User: One loop aspartate stands out on this target, the Tail assembly protein: four residues of the starting antibody's longest heavy-chain loop meet it. I have the two sequences here and want to know which edits to the antibody would help.
Target sequence: MTKQTTVVRMVHIRQAKMCSSGAREFFARHELDWQDFLKNGIDAEALRKTGDAMALKVVKVAENGR
Starting antibody, HC then LC: VH: QVQLQESGPGLVKPSETLSLTCTVSGGSDSLGYGLRGWIRQPPGKGLEWIGSIRHDGSTYYNPSLKSRVTISVDTSKNQFSLKMNSMTAADTAVYYCARNPGLIWSSSTGSRSRYFAYWGQGTLVTVSS VL: QSALTQPPSVSGAPGQRVAISCTGSSAVNLGRQPVHWYQQLPRTAPKLLIYGISRRPSGVPDRFSGSQSGTSASLVITGLQPEDEADYFCQSGLNDSTPAVFGTGTKVTVL

Here is the predicted structure of the unmutated complex.
């Protein structure tokens, strides 16, 4: 069964205190589709799988509101 | 907007090597991240992926073509290239270059994938003596 | 490599609904990979139509929809228009280091 997904969007990036240019560079570095993210968001699991500390922070914000 | 244009000879003799170049222009991303690919289509037939190259130079090839294909990138010219050895009449096709802007995730399949968002116009390559 | 299987042709009258299946095989069993779709008008390059199972790029009408269950995917065109007469290809794979695999192609004829 697919588990319930949390979708990360630009608002969560901002809530985690990241600027948009830093986020765009992160997506480029991890080869993630930036334009698709702007339009559709990205599943928190995709960010978690990067293992990146800033991505995990954003995921925590999106999942918990913190 | 990102534009791709194939260039190279339209006629290749049997047993010779095909050499094609794709020039990327426009947009803010003139050979940045993402995957560059070559796809071919024999007249009246379907699409066949030949291979792809990442920004770091890593290559991935169709296993059925791997022994005779080389894809390379020239970042100073915003170009990537295809060489295919030992051409035969069966290799007559329209050759397309294409670009993927990055991986997408699908929660319903639990996996990630790439698609080709931008395509060149295609160039017909005929293999004939 | 092997292709994903599509019906060779489907047809419908203007305004009708057509569906195109795309199924994997043991040789192209890339697991549960999302499928993408391309439209190819006569004598033109393929154009992205649907990606990530069901996502539409800007400019693609909402009468085009995609779905996927198991190893089978479907492209549905509702409200069929004469300009939809084209070849349609599915594609899967192309994650990390895996090969891209295209479907065999389906010709849509508008009656």
């Amino acid at each position: 069964m697919t588990k319930q997904t949390t979708v990360v969007r630009m608002v969560h990036i901002r809530q985690a205190k990241m600027c948009s240019s830093g986020a765009r560079e992160f997506f480029a570095r991890h080869e993630l589709d930036w334009q698709d993210f702007l339009k559709n968001g990205i599943d928190a699991e995709a960010l978690r799988k990067t293992g990146d500390a800033m991505a995990l922070k954003v995921v925590k914000v999106a999942e918990n509101g913190r | 907007q990102v534009q791709l244009q194939e260039s190279g000879p339209g006629l290749v003799k049997p047993s010779e090597t095909l050499s094609l170049t794709c020039t990327v222009s426009g947009g803010s991303d003139s050979l940045g991240y993402g995957l560059r690919g070559w796809i071919r289509q024999p007249p009246g037939k379907g699409l066949e992926w030949i291979g792809s190259i990442r920004h770091d130079g890593s290559t991935y090839y169709n296993p059925s073509l791997k022994s005779r294909v080389t894809i390379s990138v020239d970042t100073s010219k915003n170009q990537f290239s295809l060489k295919m050895n030992s051409m035969t009449a069966a290799d007559t096709a329209v050759y397309y270059c294409a670009r993927n802007p990055g991986l997408i995730w699908s929660s319903s399949t639990g996996s990630r994938s790439r698609y080709f968002a931008y395509w060149g116009q295609g160039t017909l390559v005929t293999v004939s003596s | 490599q092997s292709a994903l299987t599509q019906p060779p042709s489907v047809s419908g009258a203007p305004g009708q609904r057509v569906a195109i299946s795309c199924t994997g095989s043991s040789a192209v069993n890339l697991g549960r990979q999302p499928v993408h779709w391309y439209q190819q008008l006569p004598r033109t390059a393929p154009k992205l139509l649907i990606y990530g199972i069901s996502r539409r790029p800007s400019g693609v009408p909402d009468r085009f929809s995609g779905s996927q269950s198991g190893t089978s995917a479907s492209l549905v065109i509702t409200g069929l228009q004469p300009e939809d007469e084209a070849d349609y290809f599915c594609q899967s794979g192309l994650n990390d280091s895996t090969p891209a695999v295209f479907g065999t192609g389906t010709k849509v004829t508008v009656l």
What holds the two together at the outset?

Model: That aspartate is target Asp33, contacted by HC Pro101, Leu103, Ile104 and Tyr115, all in CDR-H3. Next to it, target Glu31 forms salt bridges with HC Arg54 and Arg114. On the LC side, Arg55 forms a salt bridge with target Asp36, and Tyr51 hydrogen-bonds to target Asp36 and Asn40. HC Trp105 covers a separate patch, target Asp43, Glu45, Ala46 and Lys49. Numbers run sequentially along each chain. Everything here, structures and outcomes alike, is a structural model's prediction: plausible, but not verified by measurement. Each trial edits the parent sequence, meaning the best predicted design so far.

User: Trial 1 joins HC Leu103→Met in CDR-H3 with LC Arg55→Tyr in CDR-L2. Had the designers chosen this pair, would the binder have held onto the target more firmly?

Model: No, far less firmly, by prediction, so the parent sequence stays. HC Leu103 had backbone hydrogen bonds with target Glu31 and Asp33, and LC Arg55 had its salt bridge to target Asp36. The model can't place either new residue reliably. One likely factor is charge: tyrosine has no positive charge to offer Asp36. The share due to Met103 is unknown.

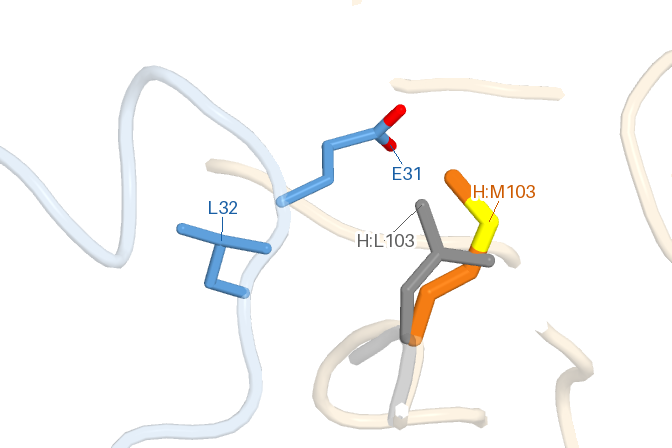
HC Leu103→Met near target Glu31 and Leu32, with the old side chain in gray, the new one in orange and the target's residues in blue. The close-ups each come from a single predicted structure, whose polar contacts are dashed; only those that persist from model to model count as bonds in the text.

User: Trial 2 stays in CDR-H3, with HC Leu103→Ile and HC Ser107→Ala. Relative to the parent sequence, would it be expected to raise or lower predicted binding?

Model: Neither; predicted binding is about the same, and the parent sequence is kept. Ile103 retains both backbone hydrogen bonds, to target Glu31 and Asp33, and also rests against Glu31. Position 107 only grazes the target before and after, with alanine still near Thr5 and Asp43. The result probably reflects bonds at 103 that come from the backbone, which this side-chain swap leaves in place.

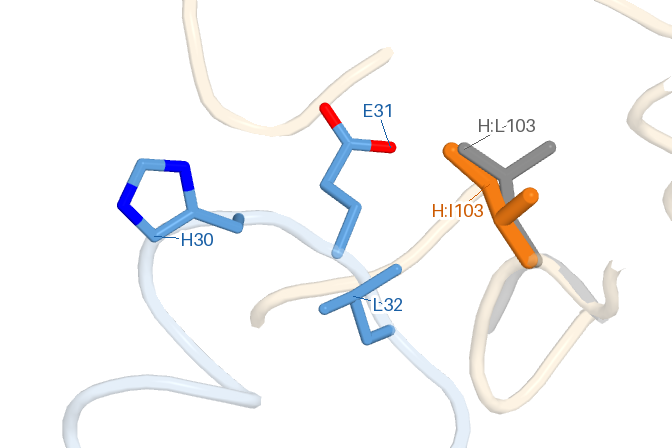
HC Leu103→Ile beside target His30, Glu31 and Leu32.

User: Trial 3 combines HC Arg54→Met in CDR-H2 with HC Ser107→Arg in CDR-H3. What's the effect on binding to the target?

Model: Negative, and strongly so in the prediction; the parent sequence doesn't change. HC Arg54 had a salt bridge with target Glu31, while Ser107 had only slight contact with Thr2, Thr5 and Asp43. Neither replacement gets a dependable position in the model. Methionine is uncharged, so losing the pairing with Glu31 is a reasonable suspect, though Arg107 may also contribute.

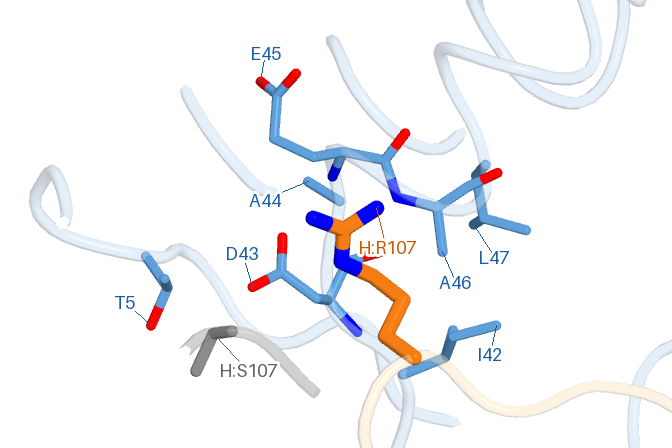
HC Ser107→Arg, laid onto the earlier design's pose, near target Thr5, Ile42, Asp43, Ala44, Glu45, Ala46 and Leu47.

User: Trial 4 makes two CDR-H3 edits, HC Ile104→Pro and HC Tyr115→His. Up, down, or flat?

Model: Down, by a wide predicted margin, and the parent sequence carries on. Ile104 lay against target Asp33 and Asp36, and Tyr115 hydrogen-bonded to Asp33. With both changed, the modelled interface is too uncertain to read, so the contacts can't say which edit matters more or why.

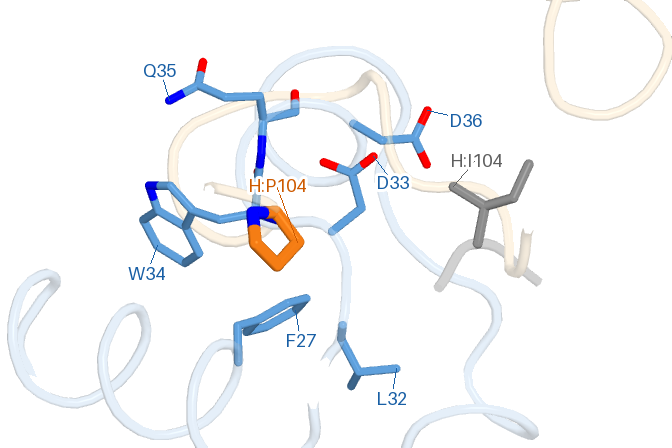
HC Ile104→Pro, laid onto the earlier design's pose, near target Phe27, Leu32, Asp33, Trp34, Gln35 and Asp36.

User: Trial 5 has HC Ser28→Tyr in CDR-H1 and LC Tyr51→Ser in the framework. I would appreciate it if you could let me know whether the pair tends to improve or spoil binding to the target.

Model: It tends to spoil it, badly, according to the model, so neither edit is kept. LC Tyr51 packed on target Asp36 and hydrogen-bonded to Asp36 and Asn40; HC Ser28 made only a faint contact with Arg24. The new side chains have no trustworthy placement. Serine is polar but much smaller than tyrosine, so it may not replace that contact. The part played by Tyr28 can't be separated out.

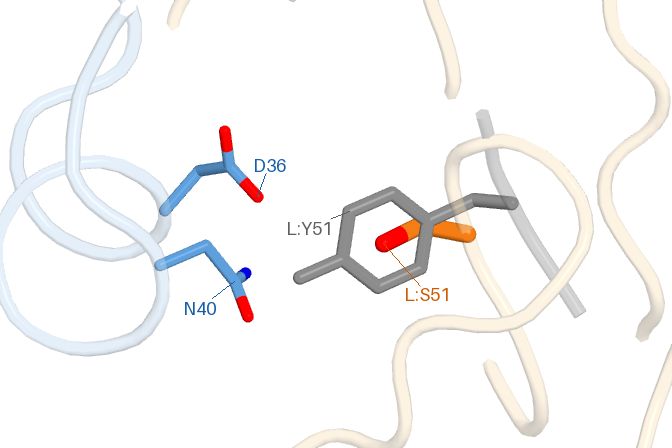
LC Tyr51→Ser near target Asp36 and Asn40.

User: Trial 6 pairs HC Tyr33→Arg in CDR-H1 with HC His55→Tyr in CDR-H2. Had the designers chosen it, would the binder have held on more firmly?

Model: Yes, more firmly, the model predicts, and both edits enter the parent sequence. Tyr33 packed on target Ala28; Arg33 lightly touches Ala28, Arg29 and Glu31. Tyr55 packs on Glu31 as His55 did, and LC Arg55 gains packing on Asn40. Arginine's positive charge near Glu31 might help, but these modest changes don't fully explain the gain or divide it between the edits.

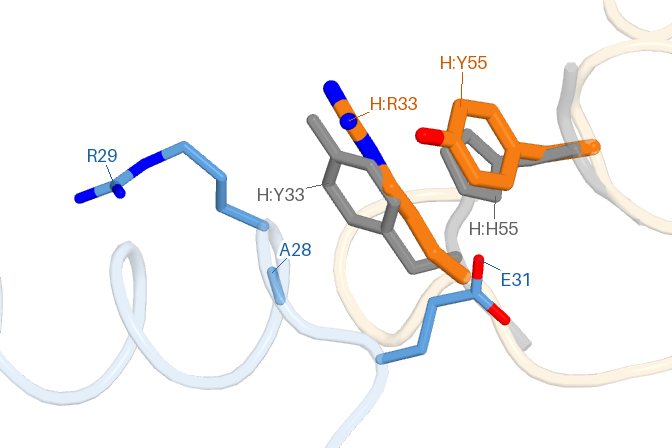
HC Tyr33→Arg and HC His55→Tyr near target Ala28, Arg29 and Glu31.

User: Trial 7 returns to CDR-H3 with HC Gly102→Arg and HC Ser107→Leu. Relative to the parent sequence, would binding be expected to rise or fall?

Model: Fall, most likely, and by a large amount; the parent sequence stands. Gly102 sits close to target Glu31, Leu32 and Asp33 with only light contact, and in this parent sequence Ser107 hydrogen-bonds to Asp43. The model gives no reliable pose for Arg102 or Leu107. Size is a possible reason, since arginine puts a long side chain where glycine has none, but Leu107 could share the blame.

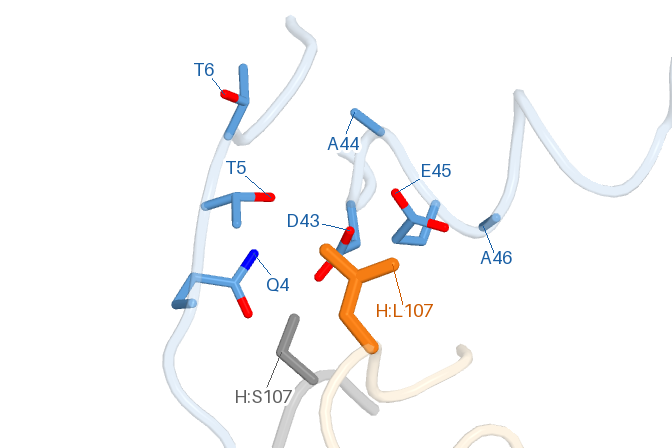
HC Ser107→Leu, laid onto the earlier design's pose, near target Gln4, Thr5, Thr6, Asp43, Ala44, Glu45 and Ala46.

User: Trial 8 edits two positions without steady target contacts: HC Ser30→Asp in CDR-H1 and HC Arg112→Tyr in CDR-H3. What's the effect?

Model: Positive, by prediction, and both edits are carried forward. Tyr112 now packs on target Leu32 and Ala46, and its side chain hydrogen-bonds to Ala46's backbone. Asp30 just brushes Arg24 and Ala28. Nearby, the backbone of HC Ser28 gains a hydrogen bond to Arg24, and HC Asp29 packs on Gln35; LC Arg55 loses its packing on Asn40. Tyrosine's combination of aromatic surface and polar group plausibly suits this spot, but the trial doesn't isolate it from Asp30.

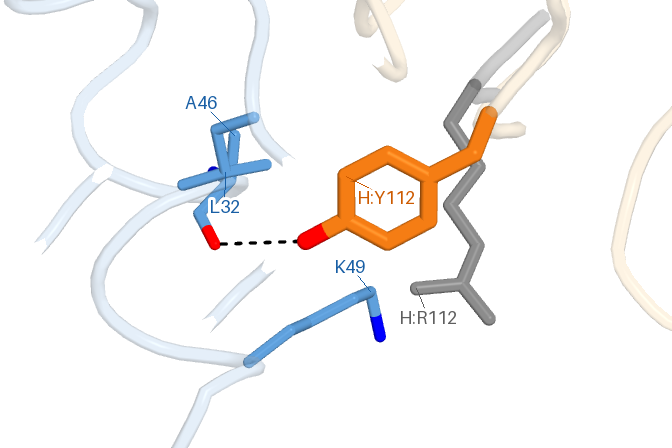
HC Arg112→Tyr near target Leu32, Ala46 and Lys49.

User: Trial 9 takes HC Tyr55→Phe in CDR-H2 together with LC Tyr51→Leu in the framework. Up, down, or flat?

Model: Down, the model expects, so the parent sequence remains. Phe55 loses the packing on target Glu31. Leu51 loses both the packing on Asp36 and the hydrogen bonds to Asp36 and Asn40. HC Tyr112 gains packing on Lys49, which evidently doesn't compensate. Both edits remove a polar group beside polar target residues, a likely cause of the drop, but their shares are unknown.

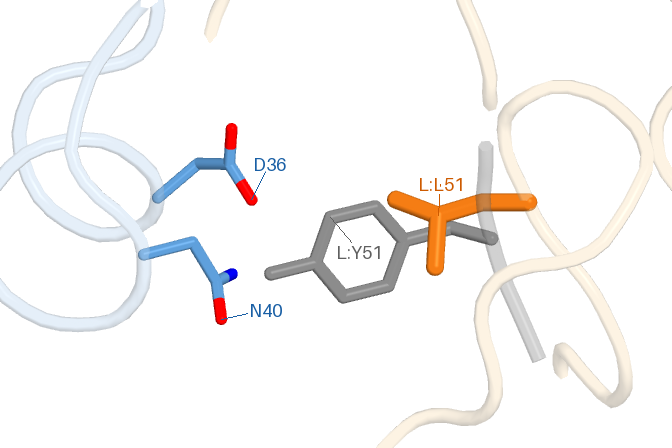
LC Tyr51→Leu near target Asp36 and Asn40.

User: Trial 10 makes two CDR-H3 edits, HC Trp105→Tyr and HC Ser108→Leu. Does the pair tend to improve or spoil binding to the target?

Model: It tends to improve it, on the model's prediction, and both edits join the parent sequence. Tyr105 still packs on target Asp43, Glu45 and Ala46 but gives up Trp105's contact with Lys49. Other residues take up Lys49: the backbone of HC Gly110 hydrogen-bonds to it, and HC Tyr112 packs on it. Position 108 has no steady target contact before or after. That new hold on Lys49 may account for the gain, though neither edit can be credited alone.

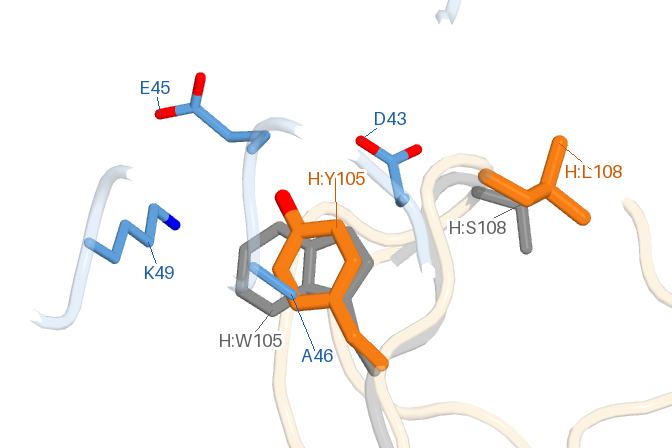
HC Trp105→Tyr and HC Ser108→Leu near target Asp43, Glu45, Ala46 and Lys49.

User: Trial 11 combines HC Leu31→Phe in CDR-H1 with HC Tyr105→Glu in CDR-H3. Would the binder hold on more firmly with these?

Model: No, far less firmly, in the model's estimate; the parent sequence is retained. Leu31 packed on target Arg24, Glu25 and Ala28, and Tyr105 on Asp43, Glu45 and Ala46. Neither new residue can be placed with confidence. Glutamate would bring negative charge toward Asp43 and Glu45, so repulsion is a fair inference, while the effect of Phe31 remains open.

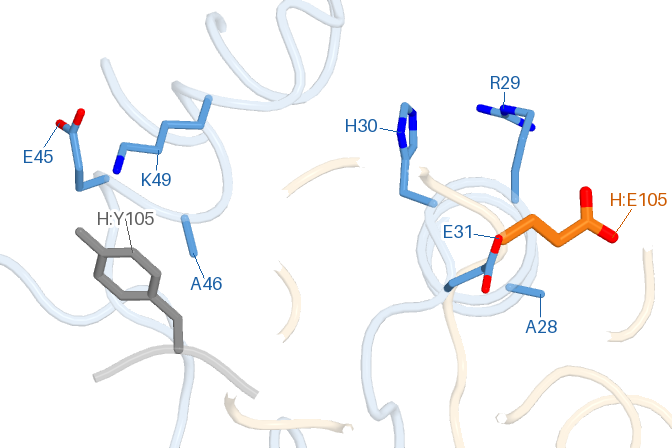
HC Tyr105→Glu, laid onto the earlier design's pose, near target Ala28, Arg29, His30, Glu31, Glu45, Ala46 and Lys49.

User: Trial 12 has HC Leu31→Asp in CDR-H1 and HC Tyr115→Leu in CDR-H3. Relative to the parent sequence, would this pair be expected to raise or lower predicted binding?

Model: Lower it, most likely, and by a lot in the prediction, so the parent sequence is unchanged. Asp31 keeps only the packing on target Ala28, losing Arg24 and Glu25. Leu115 has no steady contact, so the hydrogen bond to Asp33 is gone. HC Asp29 also comes off Gln35, and HC Tyr55 off Glu31. Leucine's nonpolar side chain can't replace Tyr115's hydrogen bond, which probably contributes, alongside whatever Asp31 costs.

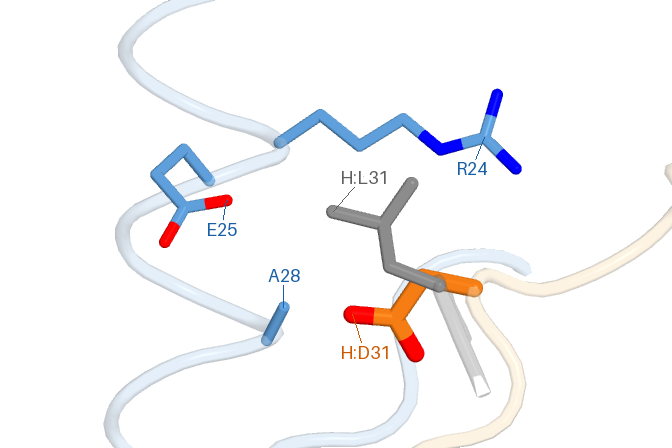
HC Leu31→Asp near target Arg24, Glu25 and Ala28.

User: Trial 13 pairs HC Ser107→Val in CDR-H3 with LC Arg56→Asp in CDR-L2. What's the effect?

Model: Neutral, as far as the model can tell; the parent sequence holds its place. Val107 packs on target Asp43, where Ser107 had only slight contact with Thr5 and Asp43. LC Asp56 keeps the hydrogen bond to Lys39 that Arg56 made. That bond comes from the antibody's backbone, which probably explains why even a reversed side-chain charge matters little.

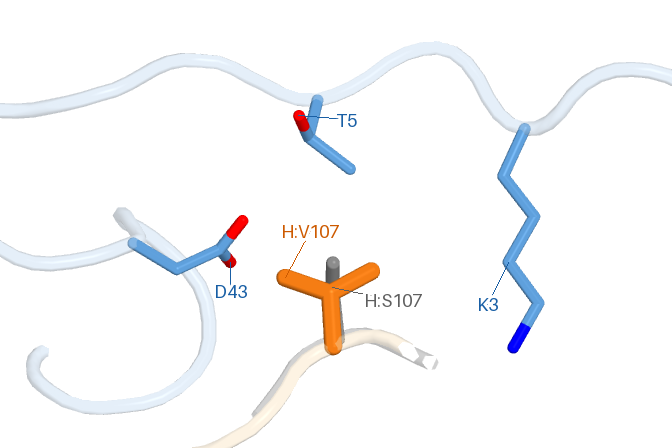
HC Ser107→Val near target Lys3, Thr5 and Asp43.

User: Trial 14 joins HC Ser28→Thr in CDR-H1 with HC Gly102→Asn in CDR-H3. Up, down, or flat?

Model: Down, sharply, by prediction, and neither edit is adopted. Thr28 preserves the backbone hydrogen bond to target Arg24. Asn102 packs on Asp33, but HC Pro101 and Ile104 lose their packing on that same aspartate, and HC Tyr55 loses Glu31. A side chain at 102 may simply take up too much room, although Thr28 isn't formally cleared.

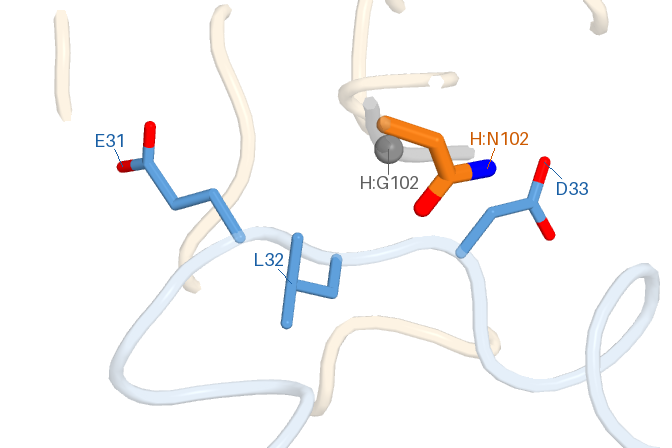
HC Gly102→Asn near target Glu31, Leu32 and Asp33.

User: Trial 15 takes HC Tyr115→Ala in CDR-H3 and LC Tyr51→Phe in the framework. Does it tend to improve or spoil binding to the target?

Model: It tends to spoil it, heavily, in the model's view, so the parent sequence stands. Ala115 loses the hydrogen bond to target Asp33. Phe51 only skims Asp36 and no longer hydrogen-bonds to Asp36 or Asn40. HC Leu103 loses its backbone bond with Asp33, and HC Ile104 its packing on Asp33 and Asp36. Both edits remove a hydrogen-bonding side chain, the likeliest shared cause.

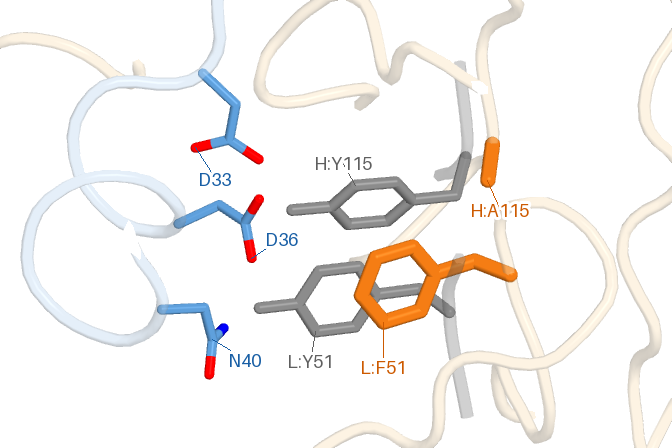
LC Tyr51→Phe and HC Tyr115→Ala near target Asp33, Asp36 and Asn40.

User: That is the last trial. Which design ends up best?

Model: The parent sequence from trial 10, predicted to bind far better than the starting antibody. It carries HC Ser30→Asp, Tyr33→Arg, His55→Tyr, Trp105→Tyr, Ser108→Leu and Arg112→Tyr, with the LC unchanged.
Final antibody, HC then LC: VH: QVQLQESGPGLVKPSETLSLTCTVSGGSDDLGRGLRGWIRQPPGKGLEWIGSIRYDGSTYYNPSLKSRVTISVDTSKNQFSLKMNSMTAADTAVYYCARNPGLIYSSLTGSYSRYFAYWGQGTLVTVSS VL: QSALTQPPSVSGAPGQRVAISCTGSSAVNLGRQPVHWYQQLPRTAPKLLIYGISRRPSGVPDRFSGSQSGTSASLVITGLQPEDEADYFCQSGLNDSTPAVFGTGTKVTVL

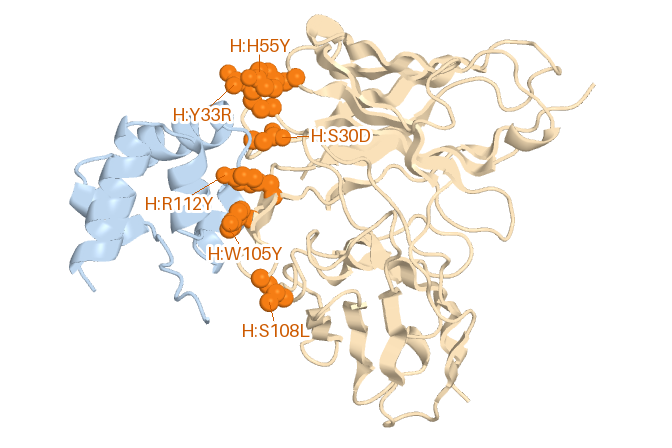
The whole final complex, with the target in pale blue, the binder in pale orange and the side chains that differ from the start as orange spheres.

User: So what does this target want from a binder?

Model: The predictions favor meeting its acidic loop with positive charge and hydrogen bonds. For target Glu31, that means arginine at HC 54 and 114, though 114 was never edited; for Asp36, arginine at LC 55. They favor tyrosine at HC 115 for Asp33 and at LC 51 for Asp36 and Asn40: every replacement tried at either position came with a predicted drop, always alongside a second edit. Tyrosine at HC 55 also looks preferable to phenylalanine.

Around target Ala46 and Lys49, the predictions favor tyrosines at HC 105 and 112, and caution against an acid at 105, near Asp43 and Glu45. Leucine at HC 31 is best kept, and HC 102 is best left as glycine, since both larger residues tried there came with large predicted losses. HC 107 appears to tolerate alanine or valine, and LC 56 aspartate. Because every trial changed two residues, testing these edits singly would show which ones matter.